The target is the peptide methionine sulfoxide reductase MsrA from Betaproteobacteria, an enzyme that repairs oxidized methionine. The sequence used here may be a single domain of it. The site is built mainly from loops, with helices alongside, and the binder is a 94-residue minibinder.

Target sequence: MVETTFLAGGCFWCLEAVFQRVRGVSRVQSGYMGGELAQPSYEKICSGRTGHAEVVCVHFDPAQVSFESLLEIFFAIHDPTTLNRQGHDIGSQYRSAVFAVGSQQLEQAQAFLQRLGQSGHYKDPIVTQLQLVTEAEFTGQAGITSKTFWPAEADHDNYFDRNPYQGYCMAVVRPKVEKAASLFADRLA

Starting binder sequence: KKKLKLRIFAKVENKEQLEAVKEALEELKELREELPELGDVDFNFQTGIEFKEPSKLGITEEEIEEIADELDEVFMELYEEHGVSVRMFVEEED

Predicted complex (target, then binder):
Amino acid sequence: MVETTFLAGGCFWCLEAVFQRVRGVSRVQSGYMGGELAQPSYEKICSGRTGHAEVVCVHFDPAQVSFESLLEIFFAIHDPTTLNRQGHDIGSQYRSAVFAVGSQQLEQAQAFLQRLGQSGHYKDPIVTQLQLVTEAEFTGQAGITSKTFWPAEADHDNYFDRNPYQGYCMAVVRPKVEKAASLFADRLA
Amino acid sequence: KKKLKLRIFAKVENKEQLEAVKEALEELKELREELPELGDVDFNFQTGIEFKEPSKLGITEEEIEEIADELDEVFMELYEEHGVSVRMFVEEED
């Protein structure tokens, strides 16, 4: 019933703030995924050398919001054409990536990326990484690998809602929340 | 009237990365001399770069974004050559 997916597209405060507002999304959890370092700290991630991306783990009810609808929102709020960068945030932790849970999500994401790349909307090639993961992999039950998801420290939970006037939140997070509200008003709670 | 500042955060973990950041700051100093509206730039390696008194210089949000775009190229070179990651954003002063 509830599905899970992992989206990386810049600072996870931005992604958390947007996806928490999507109707049919029951939980958004910020964290790290894609690198080999186990139990990474935020400070280690900020070095840009762990291989981890900042991600959000999105729990959603596919009867209320489709995975394709989540991808529409995701690609509207970040630039998928900048390698190891999102806006003015530079480093591999800010890269565009989708960690698709299971083959159905992978196939949907592949088809979505192909259509997006052929749309003529972007001046540069789409560089979003697409990775297949299973529940046993992202929970670590199949062993610790680069497909294992690591939750971020509790201080990051609901960061935008707790700190709406903090400088980064006003300058970077709020415009993305407002863009999502403008483009997808009928899908937000 | 709103006051704006640009904050840049560079994480430096070794001497090679420190020297690369210092070289990039020298390039920023040259840019600042070409754009006297920027004022002085103070750099703190753990807290970023803050433009001194940009509102007194009459600098617009558009001009700050143009400067940020130019700095992006410099900082992309830092990342590609030396592995220095950067977070940068424009902030309004209260």
């Amino acid at each position: 019933m509830v599905e899970t997916t992992f989206l990386a597209g810049g600072c996870f405060w931005c992604l958390e703030a947007v996806f928490q507002r999507v109707r049919g999304v029951s939980r958004v959890q910020s964290g790290y995924m894609g690198g080999e370092l186990a139990q990474p700290s935020y400070e280690k991630i900020c070095s840009g050398r762990t291989g981890h991306a900042e991600v959000v783990c999105v729990h959603f009810d596919p009867a209320q919001v489709s995975f394709e609808s989540l991808l529409e929102i995701f690609f509207a709020i970040h630039d998928p054409t900048t390698l190891n960068r999102q806006g003015h945030d530079i480093g591999s932790q800010y890269r565009s990536a989708v960690f698709a849970v299971g083959s159905q999500q992978l196939e949907q994401a592949q088809a979505f990326l192909q259509r997006l790349g052929q749309s003529g909307h972007y001046k540069d090639p789409i560089v979003t990484q697409l990775q297949l993961v299973t529940e046993a992999e992202f929970t670590g039950q199949a062993g610790i690998t680069s497909k294992t998801f690591w939750p971020a420290e509790a201080d990051h939970d609901n960061y935008f809602d707790r700190n709406p006037y903090q400088g980064y939140c006003m300058a970077v997070v709020r415009p993305k929340v407002e863009k999502a509200a403008s483009l997808f008003a009928d899908r937000l709670a | 009237k709103k006051k704006l500042k640009l904050r840049i955060f560079a994480k430096v973990e070794n001497k090679e990365q420190l020297e690369a950041v210092k070289e990039a700051l020298e390039e920023l100093k040259e840019l600042r001399e070409e754009l006297p509206e920027l004022g002085d730039v103070d750099f703190n390696f753990q807290t970023g770069i803050e433009f001194k008194e940009p509102s007194k210089l009459g600098i617009t949000e558009e001009e700050i974004e143009e400067i940020a775009d130019e700095l992006d190229e410099v900082f992309m070179e830092l990342y590609e050559e030396h592995g220095v990651s950067v977070r940068m954003f424009v902030e309004e002063e209260d």

Nothing here is measured: all structures and binding effects are computational predictions.

At the start, the binder's third strand lies against the target loop that runs through H88 and I90, and its second helix covers the same loop. Each step alters the working design, meaning the best design so far, and is compared with it.

Introduce S85T, in the binder's third strand, and what you get is a predicted improvement in binding. The serine only grazes the target around C46 and G91, whereas the threonine hydrogen-bonds to the backbone of C46 and packs against G91. Next door, binder V86 gains contact with target I90. Threonine keeps the hydroxyl, adds a methyl group and suits a strand, so it probably holds that hydroxyl in a more useful position. T85 joins the working design.

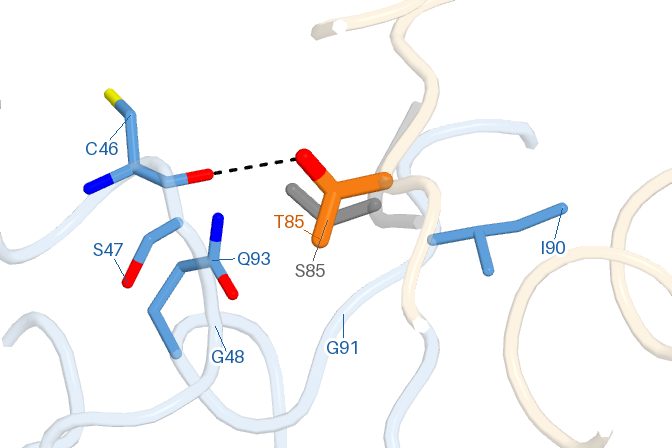
S85T is shown with target C46, G91 and nearby residues, with the old side chain gray, the new one orange and the target's residues blue. The close-ups each come from a single predicted structure, whose polar contacts are dashed; the text goes by what most predictions agree on, which may be fewer bonds.

Together, E13D and V86Y seem, in the model, to diminish affinity. In a binder loop, the shorter D13 keeps the salt bridge to target R49. In the third strand, Y86 keeps the valine's backbone hydrogen bond and packing with target I90. Elsewhere, binder K11 loses its packing on target S47. With so much preserved, the contacts offer little explanation, and neither change can be blamed alone. Both are dropped.

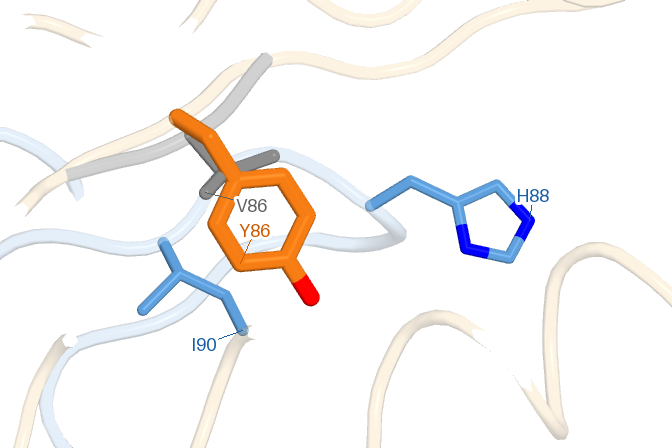
V86Y is shown beside target H88 and I90.

The K11Y variant is predicted to bind the target more tightly than the working design. In the first strand, the lysine packs on target C46 and S47. The tyrosine does the same and adds a hydrogen bond to the backbone of target E43, although binder V86 slips off target I90. A rigid ring tipped with a hydroxyl plausibly fits this helical patch better than a flexible, charged chain. Y11 is kept.

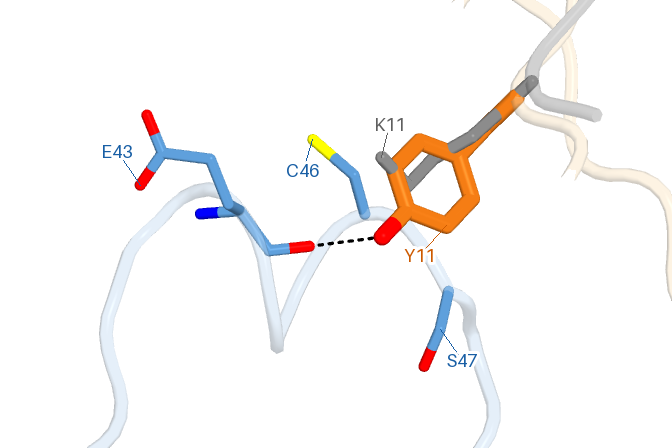
K11Y is shown with target E43, C46 and S47.

The paired change L28E and M76Y helps predicted binding. Position 28, in the first helix, makes no lasting contact with the target as either residue. In the second helix, Y76 packs on target R85 and I90 as the methionine did, and also hydrogen-bonds to the backbone of L83, while binder D72 stops packing on R85. The new bond is a tempting explanation, but this step cannot separate the two changes. Both are carried forward.

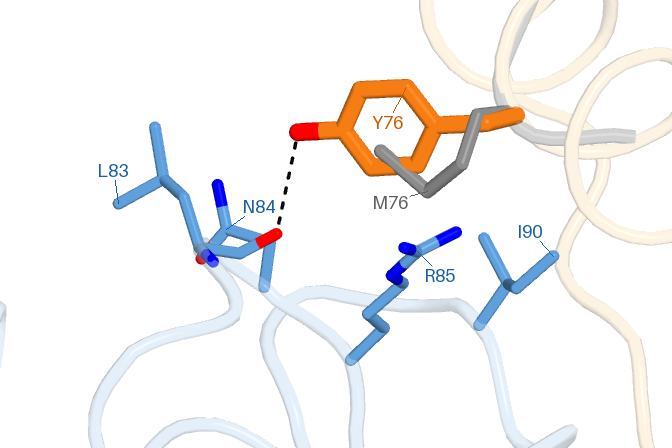
M76Y is shown with target L83, N84, R85 and I90.

If Y79H and E91R are tested together, they are expected to come out far behind the working design. In the second helix, Y79 packs on target N84, I90 and G91 and hydrogen-bonds to the backbone of S92. The smaller histidine retains only the contacts with I90 and G91. In the third strand, R91 gives up the glutamate's contact with target G167, and binder Y76 also loses its hold on L83 and I90. Poorer coverage of the loop is a likely cause, though either change could contribute. Neither is kept.

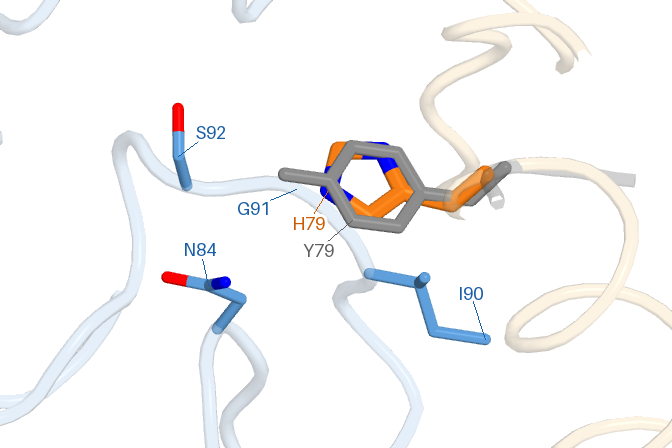
Y79H is shown with target N84, I90, G91 and S92.

For the Y76M variant, the computed strength of binding persists. Restoring methionine removes the hydrogen bond to target L83 but preserves packing on R85 and I90. Meanwhile binder D72 regains packing and a salt bridge with R85, and V86 returns to I90. The tyrosine's hydrogen bond thus appears dispensable, perhaps because these contacts compensate. The earlier gain cannot be assigned to it, and the contacts do not reveal what L28E contributes. The working design retains Y76.

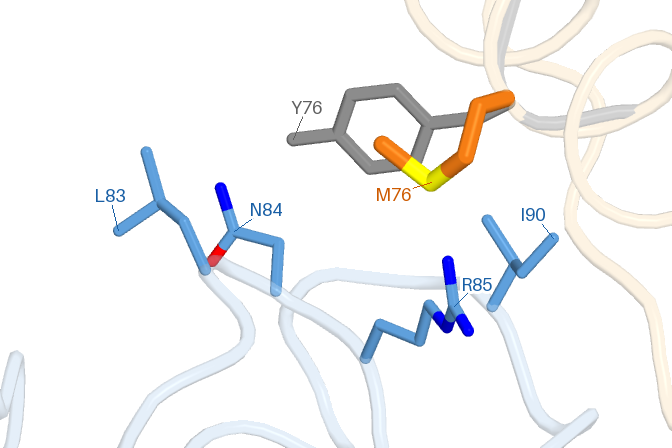
Y76M is shown with target L83, N84, R85 and I90.

Introduce V86I with E91Q, both in the third strand, and the model shows no real shift in binding. I86 maintains the backbone hydrogen bond with target I90, Q91 rests on target G167 as the glutamate does, and binder M88 adds a backbone hydrogen bond to target D89. The negative charge at position 91 therefore seems unnecessary. The working design stays as it is.

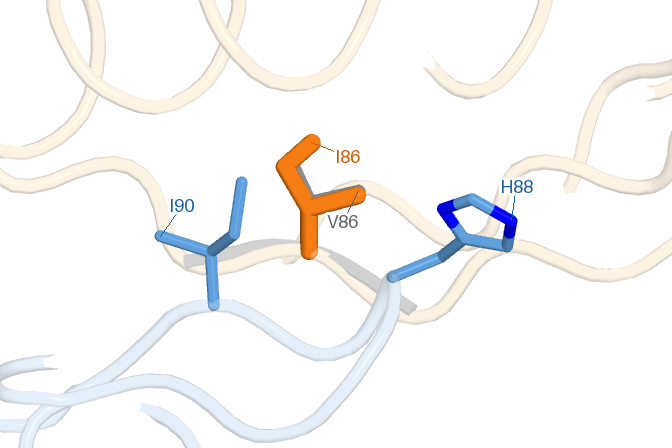
V86I is shown beside target H88 and I90.

R87Y seems to diminish predicted affinity severely. In the third strand, the arginine lies against target D89, Y94 and Y168. The tyrosine variant yields no reliable bound structure, so its contacts cannot be described. A long, flexible, positive side chain plausibly suits a space lined by an acid and aromatic rings, where a rigid, neutral ring may not fit. R87 stays.

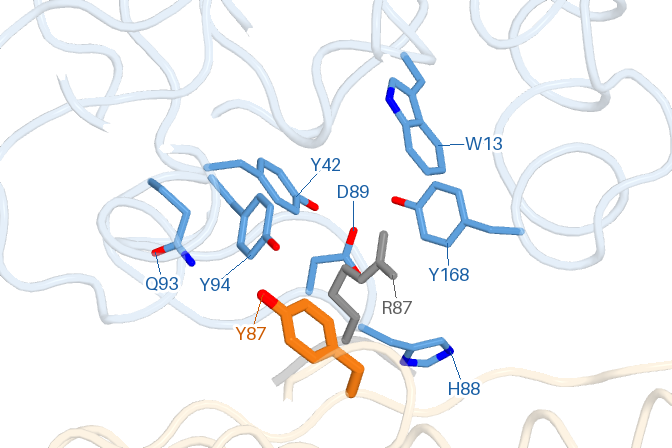
R87Y, with the variant laid onto the earlier design's pose, is shown among target residues including D89, Y94 and Y168.

The variant carrying E73R and Y76R is expected to bind less tightly than the working design. Both positions are in the second helix, near target R85. R73 loses the glutamate's salt bridge to that residue. R76 still packs on R85 and I90, but loses the hydrogen bond to L83 and brings its own positive charge close to R85. Repulsion is a reasonable inference, though the share of each change is unknown. Both are discarded.

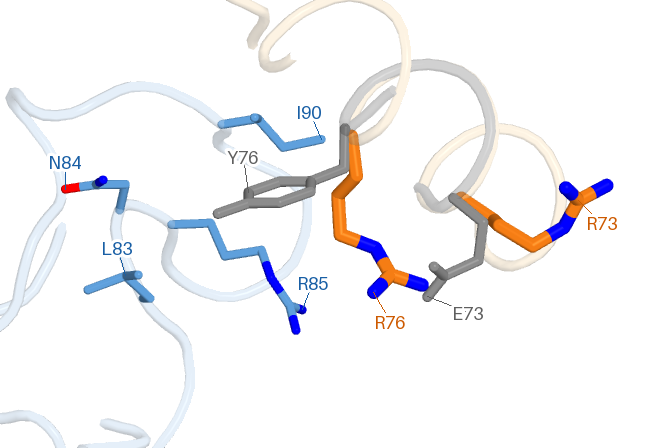
Y76R and E73R are shown with target L83, N84, R85 and I90.

The double change D72N and F89T badly hurts predicted binding. In the second helix, D72 packs on and hydrogen-bonds to target H88, whereas N72 merely brushes I90. In the third strand, F89 covers target G167, Y168 and A171, whereas T89 meets H88 instead. The whole binder shifts, and its E13, E65 and R87 lose contacts with target R49, H88 and Y94, respectively. Two anchors may have been weakened at once, so neither change can take the blame alone, and neither is kept.

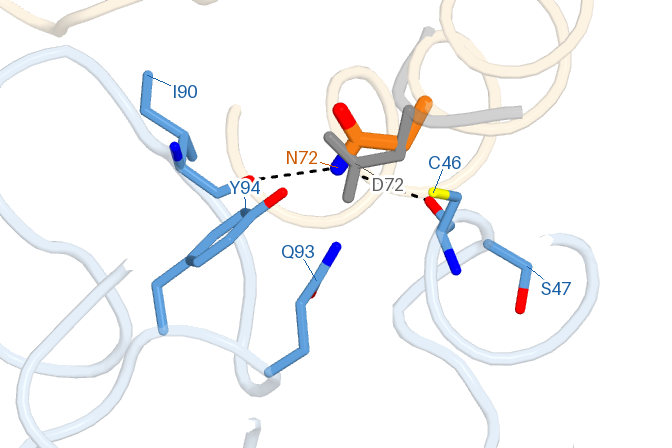
D72N, with the old binder laid onto the new pose, is shown with target C46, S47, I90, Q93 and Y94.

If V86S is tested, its predicted binding should come out level with the working design. Serine makes the same backbone hydrogen bond with target I90, and binder D72 picks up packing and a salt bridge with target R85. Position 86 apparently acts mainly through its backbone, which would explain why a small polar residue can serve. V86 remains.

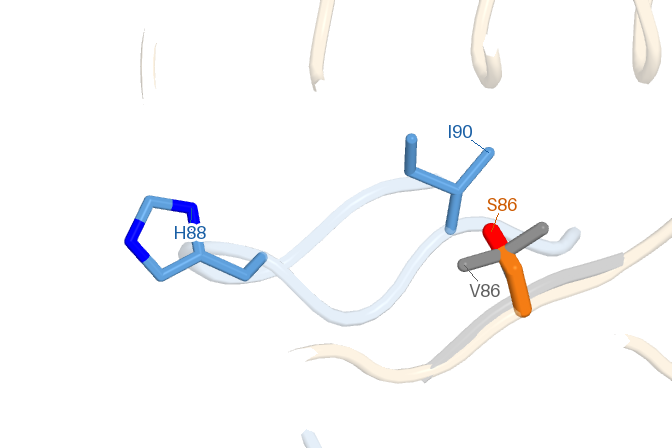
V86S is shown beside target H88 and I90.

For the Y76L variant, the modelled strength of binding holds about steady. Leucine packs on target I90 but gives up the tyrosine's contacts with L83 and R85. As with methionine, binder D72 engages R85 and V86 touches I90. An uncharged side chain able to cover I90 seems sufficient at this helix position. Y76 stays.

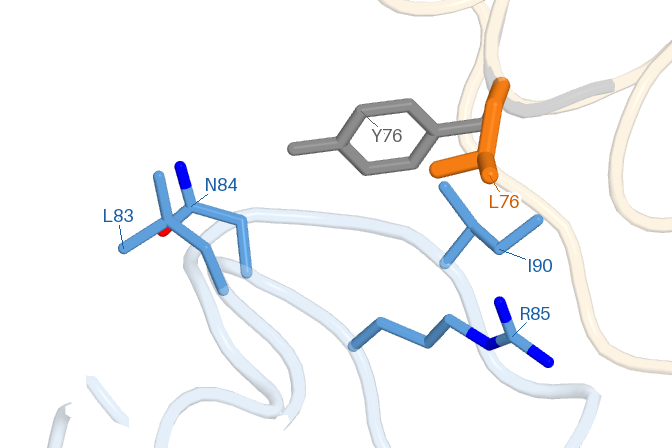
Y76L is shown with target L83, N84, R85 and I90.

Introduce E65D and predicted binding is essentially unchanged. In the second helix, the glutamate hydrogen-bonds to target H88, while the shorter aspartate makes no persistent contact. Binder D72 gains a salt bridge with target R85. Either the lost bond is worth little or the salt bridge offsets it. The change is not adopted.

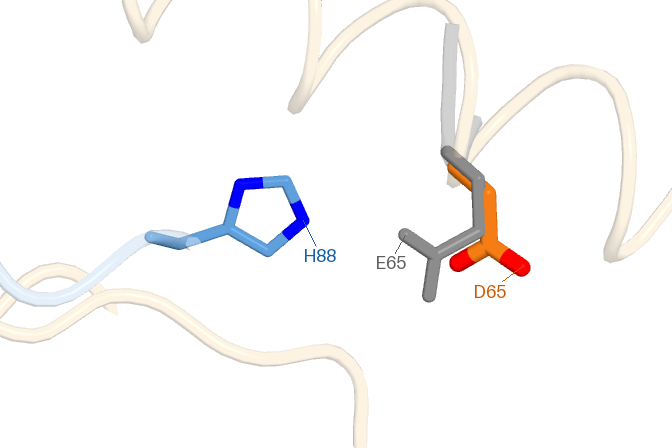
E65D is shown with target H88.

E73Q combined with F89Y seems to leave computed affinity intact. Q73 loses the salt bridge to target R85, while Y89 covers target G167, Y168 and A171 just as phenylalanine does. This suggests that the bridge is expendable and that the ring at position 89 can accept a hydroxyl. The working design keeps E73 and F89.

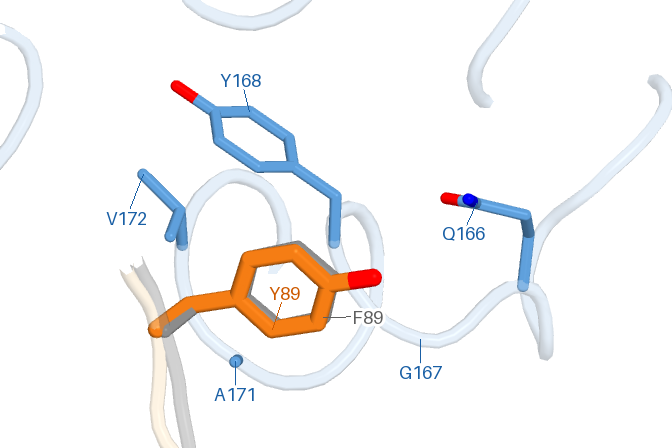
F89Y is shown with target Q166, G167, Y168, A171 and V172.

The F89K variant is predicted to bind far less tightly than the working design. Lysine still reaches target G167 and Y168 but no longer touches A171. This helical surface probably needs a broad, nonpolar face, which phenylalanine and tyrosine supply and a thin, charged chain does not. The same reasoning fits the poor result of the pair containing F89T. F89 stays.

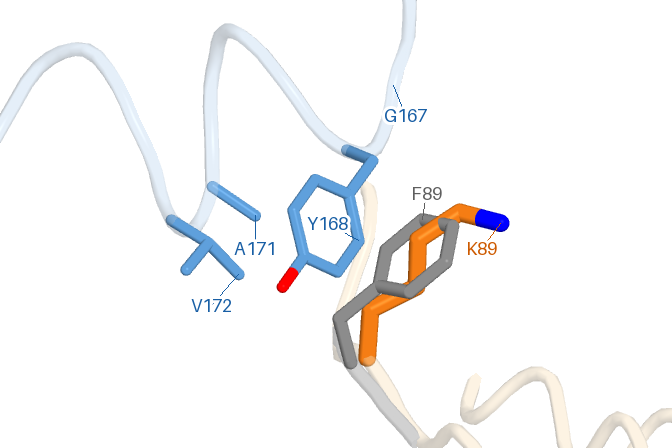
F89K is shown with target G167, Y168, A171 and V172.

The Y79Q change greatly harms predicted binding. The tyrosine spans target N84, I90, G91 and S92, but with glutamine the model cannot place the binder with confidence, so no new contacts can be read. Together with the result for the pair containing Y79H, this suggests that a smaller, more polar side chain cannot replace the large ring. Y79 stays.

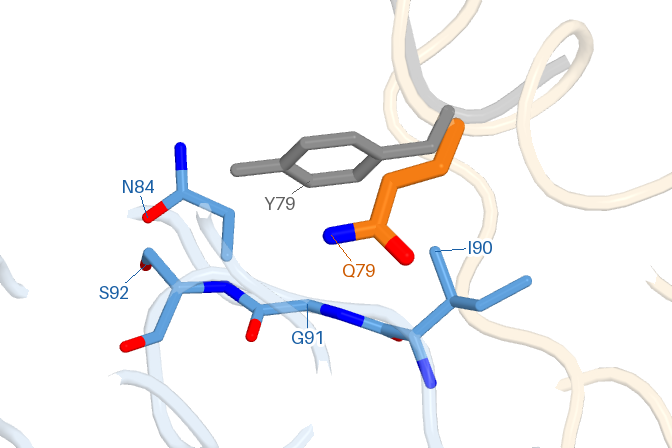
Y79Q, with the variant laid onto the earlier design's pose, is shown with target N84, I90, G91 and S92.

If Y76F and Y79F are tested together, they are expected to come out level with the working design. Both hydroxyls disappear, and with them the hydrogen bonds to the backbones of target L83 and S92. F76 packs on I90 though no longer on R85, and F79 covers N84, I90, G91 and S92. At position 79, the ring evidently matters more than its hydrogen bond. Neither change is adopted.

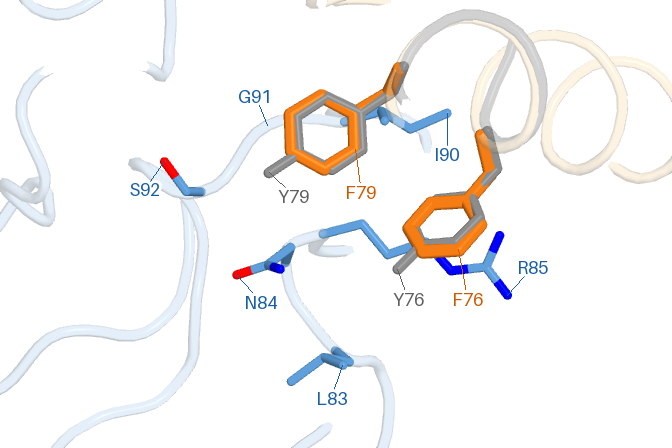
Y79F and Y76F are shown with target L83, N84, R85, I90, G91 and S92.

The best design overall carries K11Y, L28E, M76Y and S85T. It is predicted to bind far better than the start, and its interface is modelled with confidence.

Final binder sequence: KKKLKLRIFAYVENKEQLEAVKEALEEEKELREELPELGDVDFNFQTGIEFKEPSKLGITEEEIEEIADELDEVFYELYEEHGVTVRMFVEEED

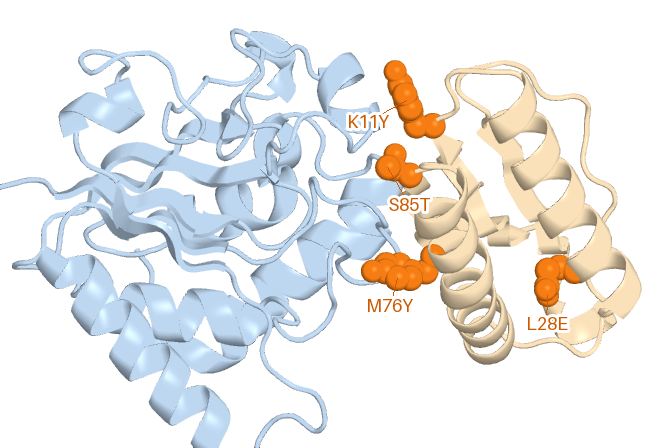
The final complex is shown with the target pale blue, the binder pale orange and the side chains that differ from the start as orange spheres.

Against this target, the predictions favor a binder whose strand pairs with the backbone of target H88 and I90 through positions 88 and 86. Around that pairing, they favor a large aromatic ring at binder position 79 over target I90 and G91, another at 89 over G167, Y168 and A171, and arginine at 87 against D89, Y94 and Y168. Threonine at 85 and tyrosine at 11 each improve the modelled fit near target C46. Binder D72 is worth retaining beside target H88, although it is never changed alone.

Other binder positions appear more forgiving. Position 76 accepts tyrosine, phenylalanine, methionine or leucine, position 86 accepts valine, isoleucine or serine, and the polar contacts of E65 and E73 seem optional. The predictions argue against small, polar or charged replacements for the rings at 79 and 89, against tyrosine at 87 and, on the evidence of a paired change, against positive charge facing target R85.